The target is the HMA domain-containing protein from Actinomycetota, or one domain of it.

Target sequence: MNAKRQMKVGRETSEVTYIVLNMDSDHSETTVSDRLLANPGVDAVVVDLERKGVTVRGQHLDVLALRASIESVGYQAA

Starting nanobody, numbered sequentially along the chain: EVQLVESGGGQVETGGSLRLSCQASGSLSSFDIVAWFRQRPGKEREFVATIFTSDGSTTYGSSVKGRFTISRDNAKSTVYLQMNSLKPEDTAVYYCYAQRWKSNSWGQGTQVTVSS

Every structure and every ranking below comes from computation, with binding judged from modelled complexes and not measured in a laboratory.

## Candidate 1: Arg100Gly

The swap Arg100Gly, in the binder's CDR3, ranks better than the starting design and becomes the baseline. Neither side chain does much itself: arginine only grazes the target's Ala38, and so does glycine. The gains are in neighbouring residues. The binder's Tyr97 now rests against Ala68 and hydrogen-bonds to Ser69, and Ser103 pairs backbone to backbone with Ala38. Thr59 loses its hydrogen bond to the backbone of Ser72. Perhaps removing a bulky, charged side chain lets the rest of the loop settle closer.

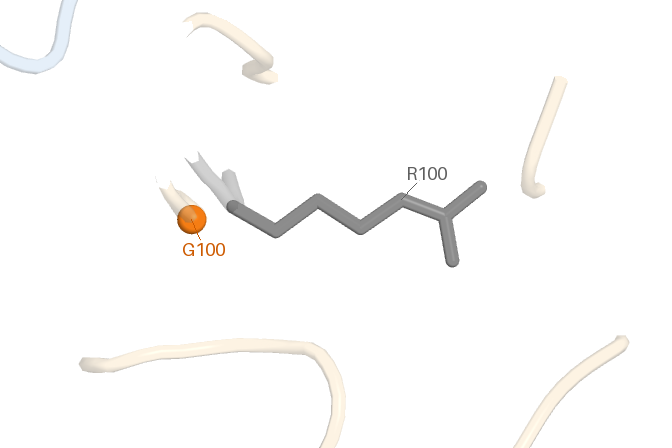
Arg100Gly in close-up, with the old side chain gray and the new one orange; the target, blue in these views, has no residue close enough to be drawn. Dashes in these pictures mark polar contacts in a single prediction; the text goes by what most predictions agree on, which may be fewer bonds.

## Candidate 2: Thr59Ile and Tyr97Ser

Thr59Ile in CDR2 and Tyr97Ser in CDR3 are tried together. The pair ranks better, and both swaps are carried forward. Thr59 had only a slight contact with the target's Ser72, whereas Ile59 lies against Val73 and Gly74, a setting where a greasy side chain plausibly fits. Ser97 gives up all that Tyr97 had, the contact with Ala68 and the hydrogen bond to Ser69. Nearby, the binder's Gln99 swaps a hydrogen bond to the backbone of Arg35 for contact with Ser69 and a hydrogen bond to Ser72, while Gly100 gains a backbone hydrogen bond to Arg35. The pair's benefit cannot be assigned to either swap.

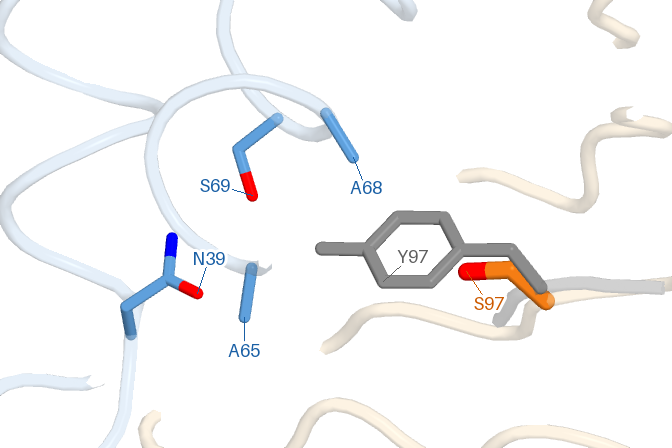
Tyr97Ser, drawn with the target's Asn39, Ala65, Ala68 and Ser69.

## Candidate 3: Thr50Ser, Ser97Tyr and Gln99Glu

This candidate combines Thr50Ser in CDR2 with Ser97Tyr and Gln99Glu in CDR3. The modelled interaction gets stronger, so all three swaps join the baseline. Ser50 keeps threonine's hydrogen bond to the backbone of the target's Ser72 and adds direct contact with that residue. Tyr97, restored, touches Ala65 and Ala68 and hydrogen-bonds to Ser69. Glu99 gives up Gln99's hydrogen bond to Ser72 but keeps the one to Ser69 and forms a salt bridge with Arg35, as opposite charges would be expected to do. Framework residues Phe37, Arg45 and Trp106 also gain contacts, the first with Glu71 and the others with Leu64, while Gly100 loses its backbone hydrogen bond to Arg35. The three swaps share the credit.

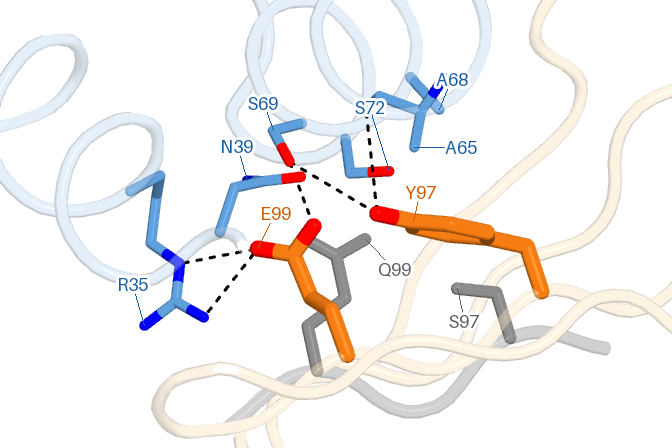
Gln99Glu and Ser97Tyr, drawn with the target's Arg35, Asn39, Ala65, Ala68, Ser69 and Ser72.

## Candidate 4: Tyr97Ile

Tyr97Ile, a single swap in CDR3, ranks worse, and the baseline stands. Tyr97 had touched the target's Ala65 and Ala68 and hydrogen-bonded to Ser69; Ile97 holds no lasting contact. Around it, the binder's Arg45 and Trp106 let go of Leu64, and Glu99 loses its contact with Arg35 while gaining a hydrogen bond to Ser72. Isoleucine is greasy but has neither an aromatic ring nor a hydroxyl, which may be why it cannot stand in for tyrosine.

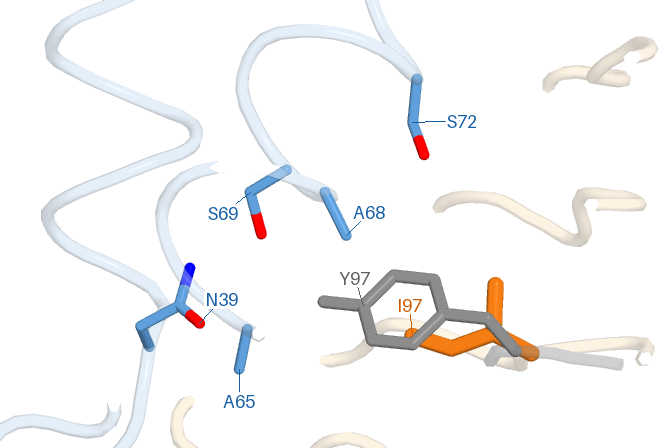
Tyr97Ile, drawn with the target's Asn39, Ala65, Ala68, Ser69 and Ser72.

## Candidate 5: Ser50Asp

Ser50Asp, in CDR2, is predicted to be highly damaging and is dropped. In the baseline, Ser50 touches the target's Ser72 and hydrogen-bonds to its backbone. With aspartate, the model finds no placement it can trust, so there are no new contacts to read. The likely problem is replacing a small, neutral hydroxyl with a charged group.

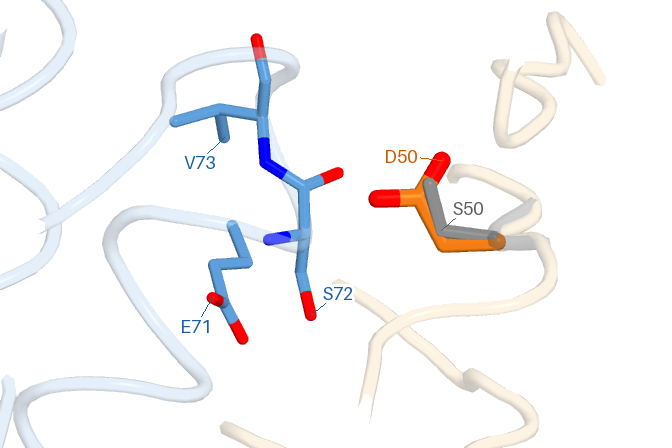
Ser50Asp, laid onto the earlier design's pose, with the target's Glu71, Ser72 and Val73.

## Candidate 6: Asp32Pro, Ala35Pro and Glu99Leu

Asp32Pro and Ala35Pro in CDR1 are joined by Glu99Leu in CDR3. The combination ranks far worse, leaving the baseline unchanged. Asp32 and Glu99 both form salt bridges with the target's Arg35, and Glu99 also hydrogen-bonds to Ser69; Ala35 has only a light contact with Ser72. The new complex has no dependable pose. Losing both negative charges opposite Arg35 is a reasonable suspect, though the prolines cannot be separated from it.

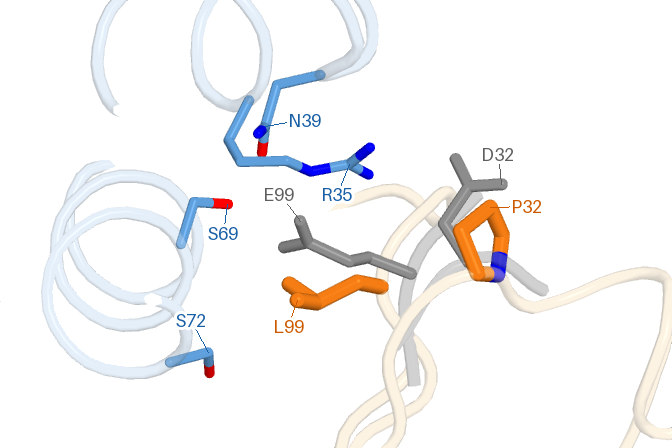
Glu99Leu and Asp32Pro, laid onto the earlier design's pose, with the target's Arg35, Asn39, Ser69 and Ser72.

## Candidate 7: Ala35His, Lys102Trp and Asn104Ala

Ala35His in CDR1 is tried with Lys102Trp and Asn104Ala in CDR3. The modelled interaction gets much weaker, and none of the three is kept. In the baseline, Lys102's side chain hydrogen-bonds to the backbone of the target's Leu37, Asn39 and Val42, its own backbone pairs with that of Ala38, and Asn104 hydrogen-bonds to Asn39. The model offers no reliable arrangement for the replacements. Lost polar side chains may explain much of this, but the shares are unknown.

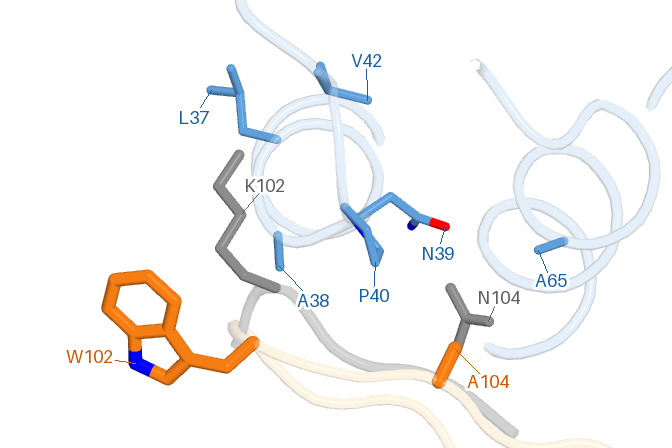
Lys102Trp and Asn104Ala, laid onto the earlier design's pose, with the target's Leu37, Ala38, Asn39, Pro40, Val42 and Ala65.

## Candidate 8: Glu99Arg

Glu99Arg reverses the charge at one CDR3 position. It ranks far worse, and glutamate stays. Glu99 had touched the target's Arg35 and Ser69, with a salt bridge to the first and a hydrogen bond to the second. No trustworthy pose emerges with arginine. The inference is simple: two positive side chains facing each other should repel.

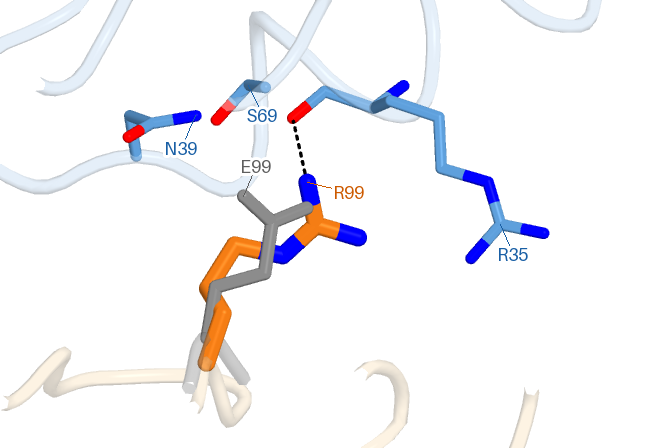
Glu99Arg, drawn with the target's Arg35, Asn39 and Ser69.

## Candidate 9: Lys102Phe

Lys102Phe, alone in CDR3, ranks worse than the baseline, which is retained. The backbone pairing with the target's Ala38 survives, since it does not depend on the side chain. What disappears is lysine's set of hydrogen bonds to the backbone of Leu37, Asn39 and Val42, and the binder's neighbouring Trp101 loses its contact with Ala38. Phenylalanine's nonpolar side chain has no means of replacing those hydrogen bonds, a probable cause of the drop.

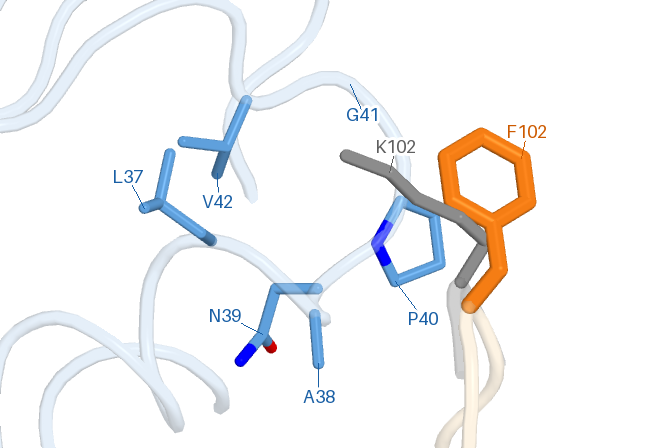
Lys102Phe, drawn with the target's Leu37, Ala38, Asn39, Pro40, Gly41 and Val42.

## Candidate 10: Lys102Arg and Ser103Gly

Two adjacent CDR3 swaps, Lys102Arg and Ser103Gly, are predicted to be highly damaging together, and neither is adopted. Lys102 supplies the hydrogen bonds to the target's Leu37, Asn39 and Val42 just described; Ser103 only brushes Ala38 and Pro40. The model cannot place the altered loop with confidence. Arginine keeps the positive charge, so charge alone may not be enough at 102, but Ser103Gly clouds that reading.

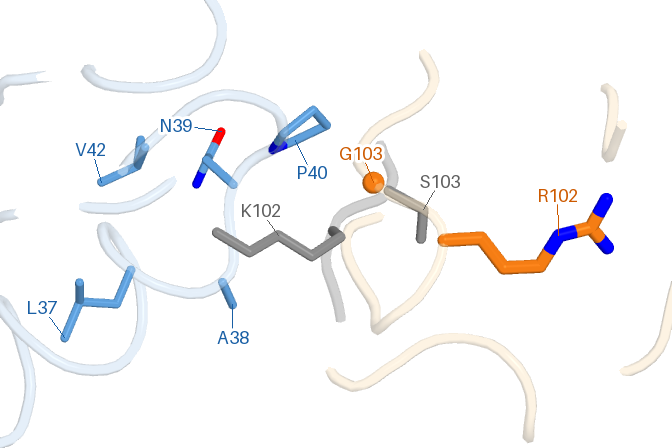
Lys102Arg and Ser103Gly, laid onto the earlier design's pose, with the target's Leu37, Ala38, Asn39, Pro40 and Val42.

## Candidate 11: Ala35Pro and Phe52Asp

Ala35Pro in CDR1 and Phe52Asp in CDR2 together rank worse, so the baseline holds. Pro35 sits more firmly against the target's Ser72 than Ala35 did, but Asp52 loses Phe52's contact with Val73. Further off, Arg45 and Trp106 part from Leu64, and Tyr97 loses its hydrogen bond to Ser69. There are gains too: Glu99 hydrogen-bonds to Ser72, Gly100's backbone to Arg35, and Trp101 touches Leu37. A charged group is a poor match for greasy Val73, which may contribute.

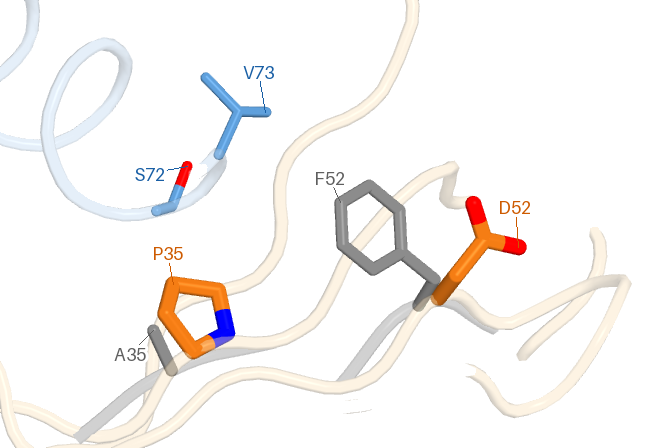
Ala35Pro and Phe52Asp, drawn with the target's Ser72 and Val73.

## Candidate 12: Ile33Phe, Trp101Ala and Lys102Tyr

Ile33Phe in CDR1 accompanies Trp101Ala and Lys102Tyr in CDR3. This trio ranks far worse and is discarded. Phe33 trades Ile33's contact with the target's Arg35 for one with Val73, keeping Ser72. Ala101 retains only a trace of Trp101's contact with Ala38. Tyr102 lies against Ala38 and keeps the backbone pairing, but lacks lysine's three hydrogen bonds; Tyr97 also loses its bond to Ser69. Shrinking Trp101 and losing Lys102's polar contacts both plausibly hurt.

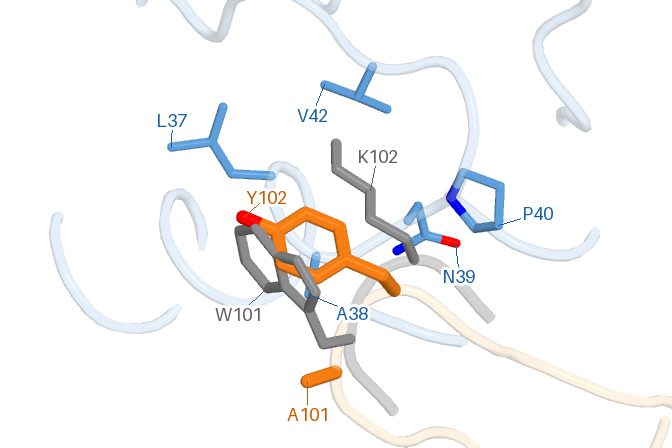
Lys102Tyr and Trp101Ala, drawn with the target's Leu37, Ala38, Asn39, Pro40 and Val42.

## Candidate 13: Asp32Thr and Gly100Trp

With Asp32Thr in CDR1 and Gly100Trp in CDR3, the modelled interaction gets much weaker, and the baseline keeps its place. Thr32 still touches the target's Arg35 but, being uncharged, cannot form the salt bridge. Trp100, despite its size, gains nothing beyond a faint contact with Ala38. Elsewhere Arg45 leaves Leu64, Tyr97 loses its hydrogen bond to Ser69, and Glu99 loses contact with Arg35, though not its salt bridge. The missing charge at 32 is a likely factor, not an isolated one.

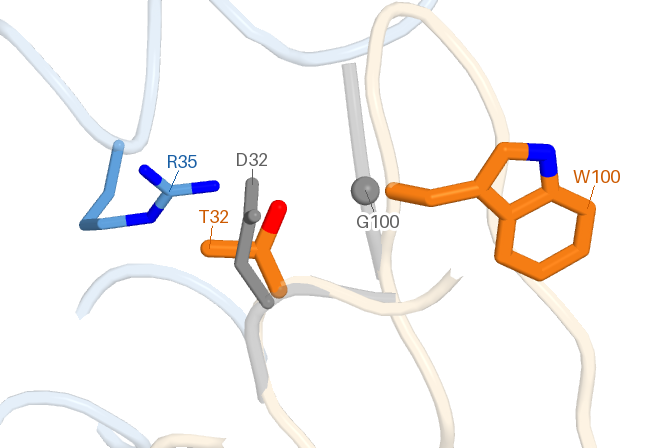
Asp32Thr and Gly100Trp, drawn with the target's Arg35.

## Candidate 14: Ser50Thr, Gly100Arg and Trp101Leu

Ser50Thr in CDR2 is combined with Gly100Arg and Trp101Leu in CDR3, and the result ranks far worse. Nothing is carried forward. Thr50 and Arg100 were both present in the starting design, so neither is unworkable in every setting. Leu101 is new, replacing the tryptophan that rests on the target's Ala38 with a smaller, non-aromatic side chain. That may matter most, but without a dependable pose the contacts cannot settle it.

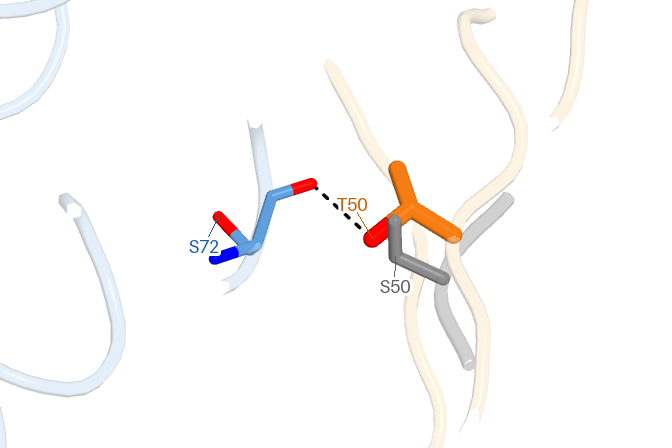
Ser50Thr, drawn with the target's Ser72.

## Candidate 15: Trp101Gly

Trp101Gly, tested alone in CDR3, is predicted to be highly damaging, and tryptophan stays. Gly101 only skims the target's Ala38, where Trp101 had a solid contact. The effects spread: Tyr97 loses its hydrogen bond to Ser69, and Trp106 its contact with Leu64. Glycine has no side chain to fill the space of a large aromatic one, which probably accounts for the fall.

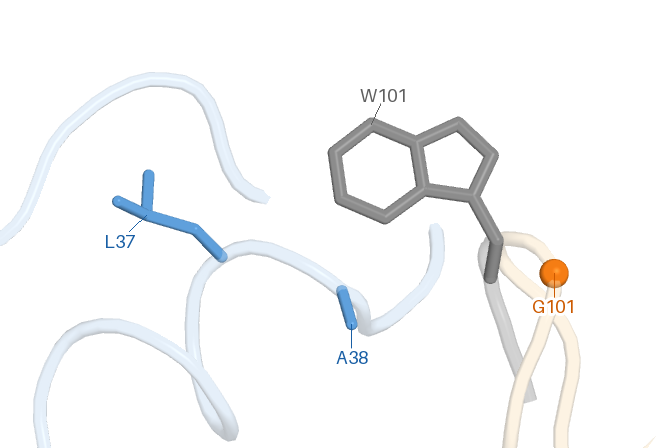
Trp101Gly, drawn with the target's Leu37 and Ala38.

## Candidate 16: Asp32Trp and Ser50Arg

Asp32Trp in CDR1 and Ser50Arg in CDR2 rank far worse as a pair, so the baseline is unchanged. The swaps remove Asp32's salt bridge to the target's Arg35 and Ser50's hydrogen bond to the backbone of Ser72. No credible pose replaces them. Both newcomers are much larger, and neither carries the negative charge that suits Arg35; how the blame divides is unclear.

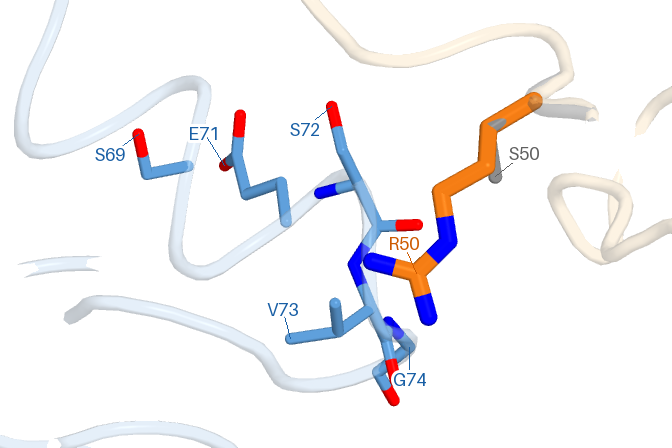
Ser50Arg, laid onto the earlier design's pose, with the target's Ser69, Glu71, Ser72, Val73 and Gly74.

## Candidate 17: Ile59Ala

Ile59Ala, a lone swap in CDR2, ranks far worse and is rejected. Ile59 had rested against the target's Val73 and Gly74; Ala59 merely grazes Ser72 and Gly74. Alanine is nonpolar too, so the loss is probably one of size: it is too short to cover the same greasy surface.

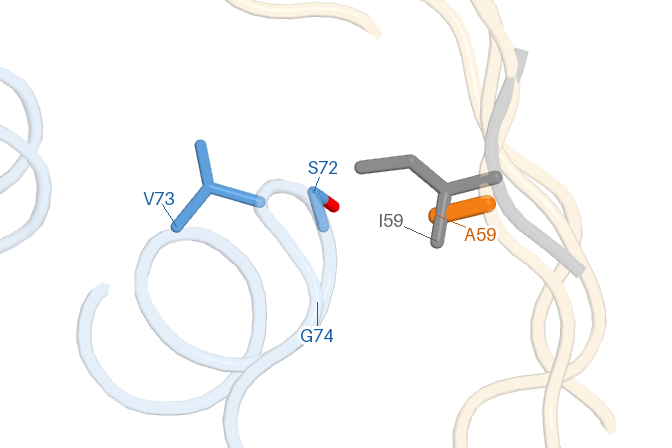
Ile59Ala, drawn with the target's Ser72, Val73 and Gly74.

## Candidate 18: Asp32Ala, Ser50Trp and Glu99Phe

One swap falls in each CDR: Asp32Ala, Ser50Trp and Glu99Phe. Together they make the modelled interaction much weaker, and the baseline stays as it was. Both salt bridges to the target's Arg35 are given up, along with Ser50's hydrogen bond to the backbone of Ser72. The model reaches no firm pose. Removing both negative charges near Arg35 is a probable contributor, with Trp50's bulk another candidate cause.

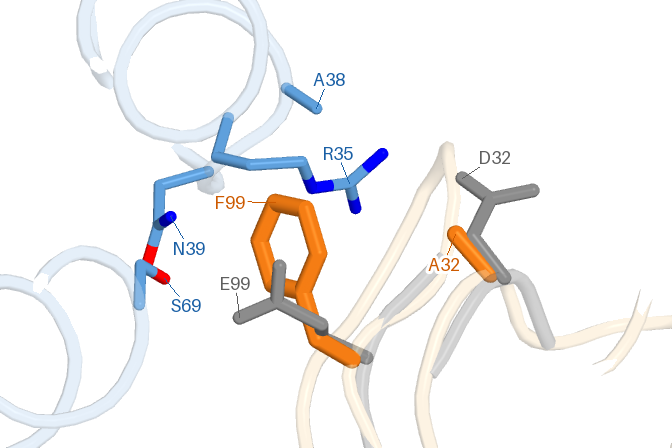
Glu99Phe and Asp32Ala, laid onto the earlier design's pose, with the target's Arg35, Ala38, Asn39 and Ser69.

## Candidate 19: Ile59Val and Glu99Asp

Ile59Val in CDR2 and Glu99Asp in CDR3 are both conservative, yet the pair ranks far worse and is not kept. Val59 has only weak contact with the target's Ser72, Val73 and Gly74. Asp99 preserves the salt bridge to Arg35 and the hydrogen bond to Ser69 but loses the closer contact with both. Each new side chain is slightly shorter, which may loosen the fit, although so large a drop is not fully explained by these contacts.

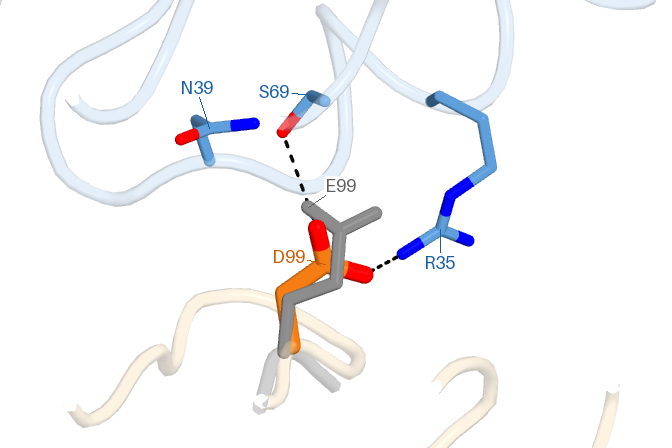
Glu99Asp, drawn with the target's Arg35, Asn39 and Ser69.

## The final design

The best design overall is candidate 3, predicted to be far better than the start. It differs by Thr50Ser, Thr59Ile, Gln99Glu and Arg100Gly; Tyr97 is back to its original identity.

Final sequence: EVQLVESGGGQVETGGSLRLSCQASGSLSSFDIVAWFRQRPGKEREFVASIFTSDGSTIYGSSVKGRFTISRDNAKSTVYLQMNSLKPEDTAVYYCYAEGWKSNSWGQGTQVTVSS

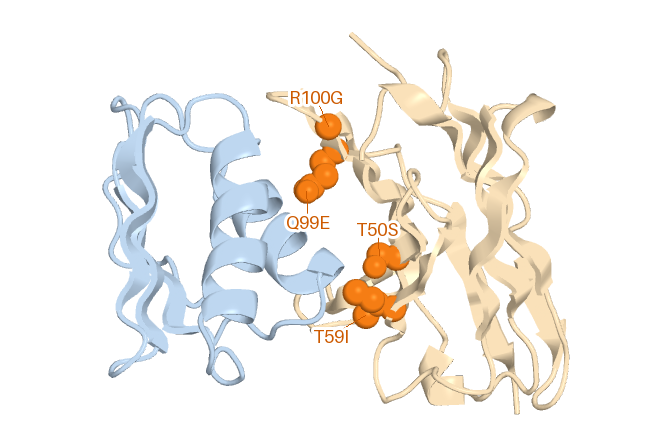
The whole final complex, with the target pale blue, the binder pale orange and the side chains that differ from the start as orange spheres.

## What this target wants from a binder

The predictions favor negative charge opposite the target's Arg35. At 99, glutamate serves best: arginine alone is highly damaging, while leucine, phenylalanine and aspartate fail only in combinations. Asp32 appears to help too, but each of its replacements came with other swaps.

Position 102 favors lysine, whose side chain reaches the backbone of Leu37, Asn39 and Val42. Phenylalanine alone ranks worse; tryptophan, arginine and tyrosine fail in mixed company. Beside it, 101 favors a large aromatic residue against Ala38, as the glycine swap shows most directly.

Tyrosine suits 97, where it meets Ala65, Ala68 and Ser69. Isoleucine ranks worse there, though serine was once part of an improving pair. At 59, a full-sized greasy side chain is favored against Val73 and Gly74, and alanine is clearly too small. Position 50 favors a small, neutral hydroxyl beside Ser72: serine and, earlier, threonine both serve, whereas aspartate does not.

At 100, glycine is favored over arginine, even though it hardly touches the target. The predictions therefore advise against positive charge at 99, charge at 50, and trimming at 59 or 101. The roles of Phe52 and Asn104 remain less certain, since neither was tested alone.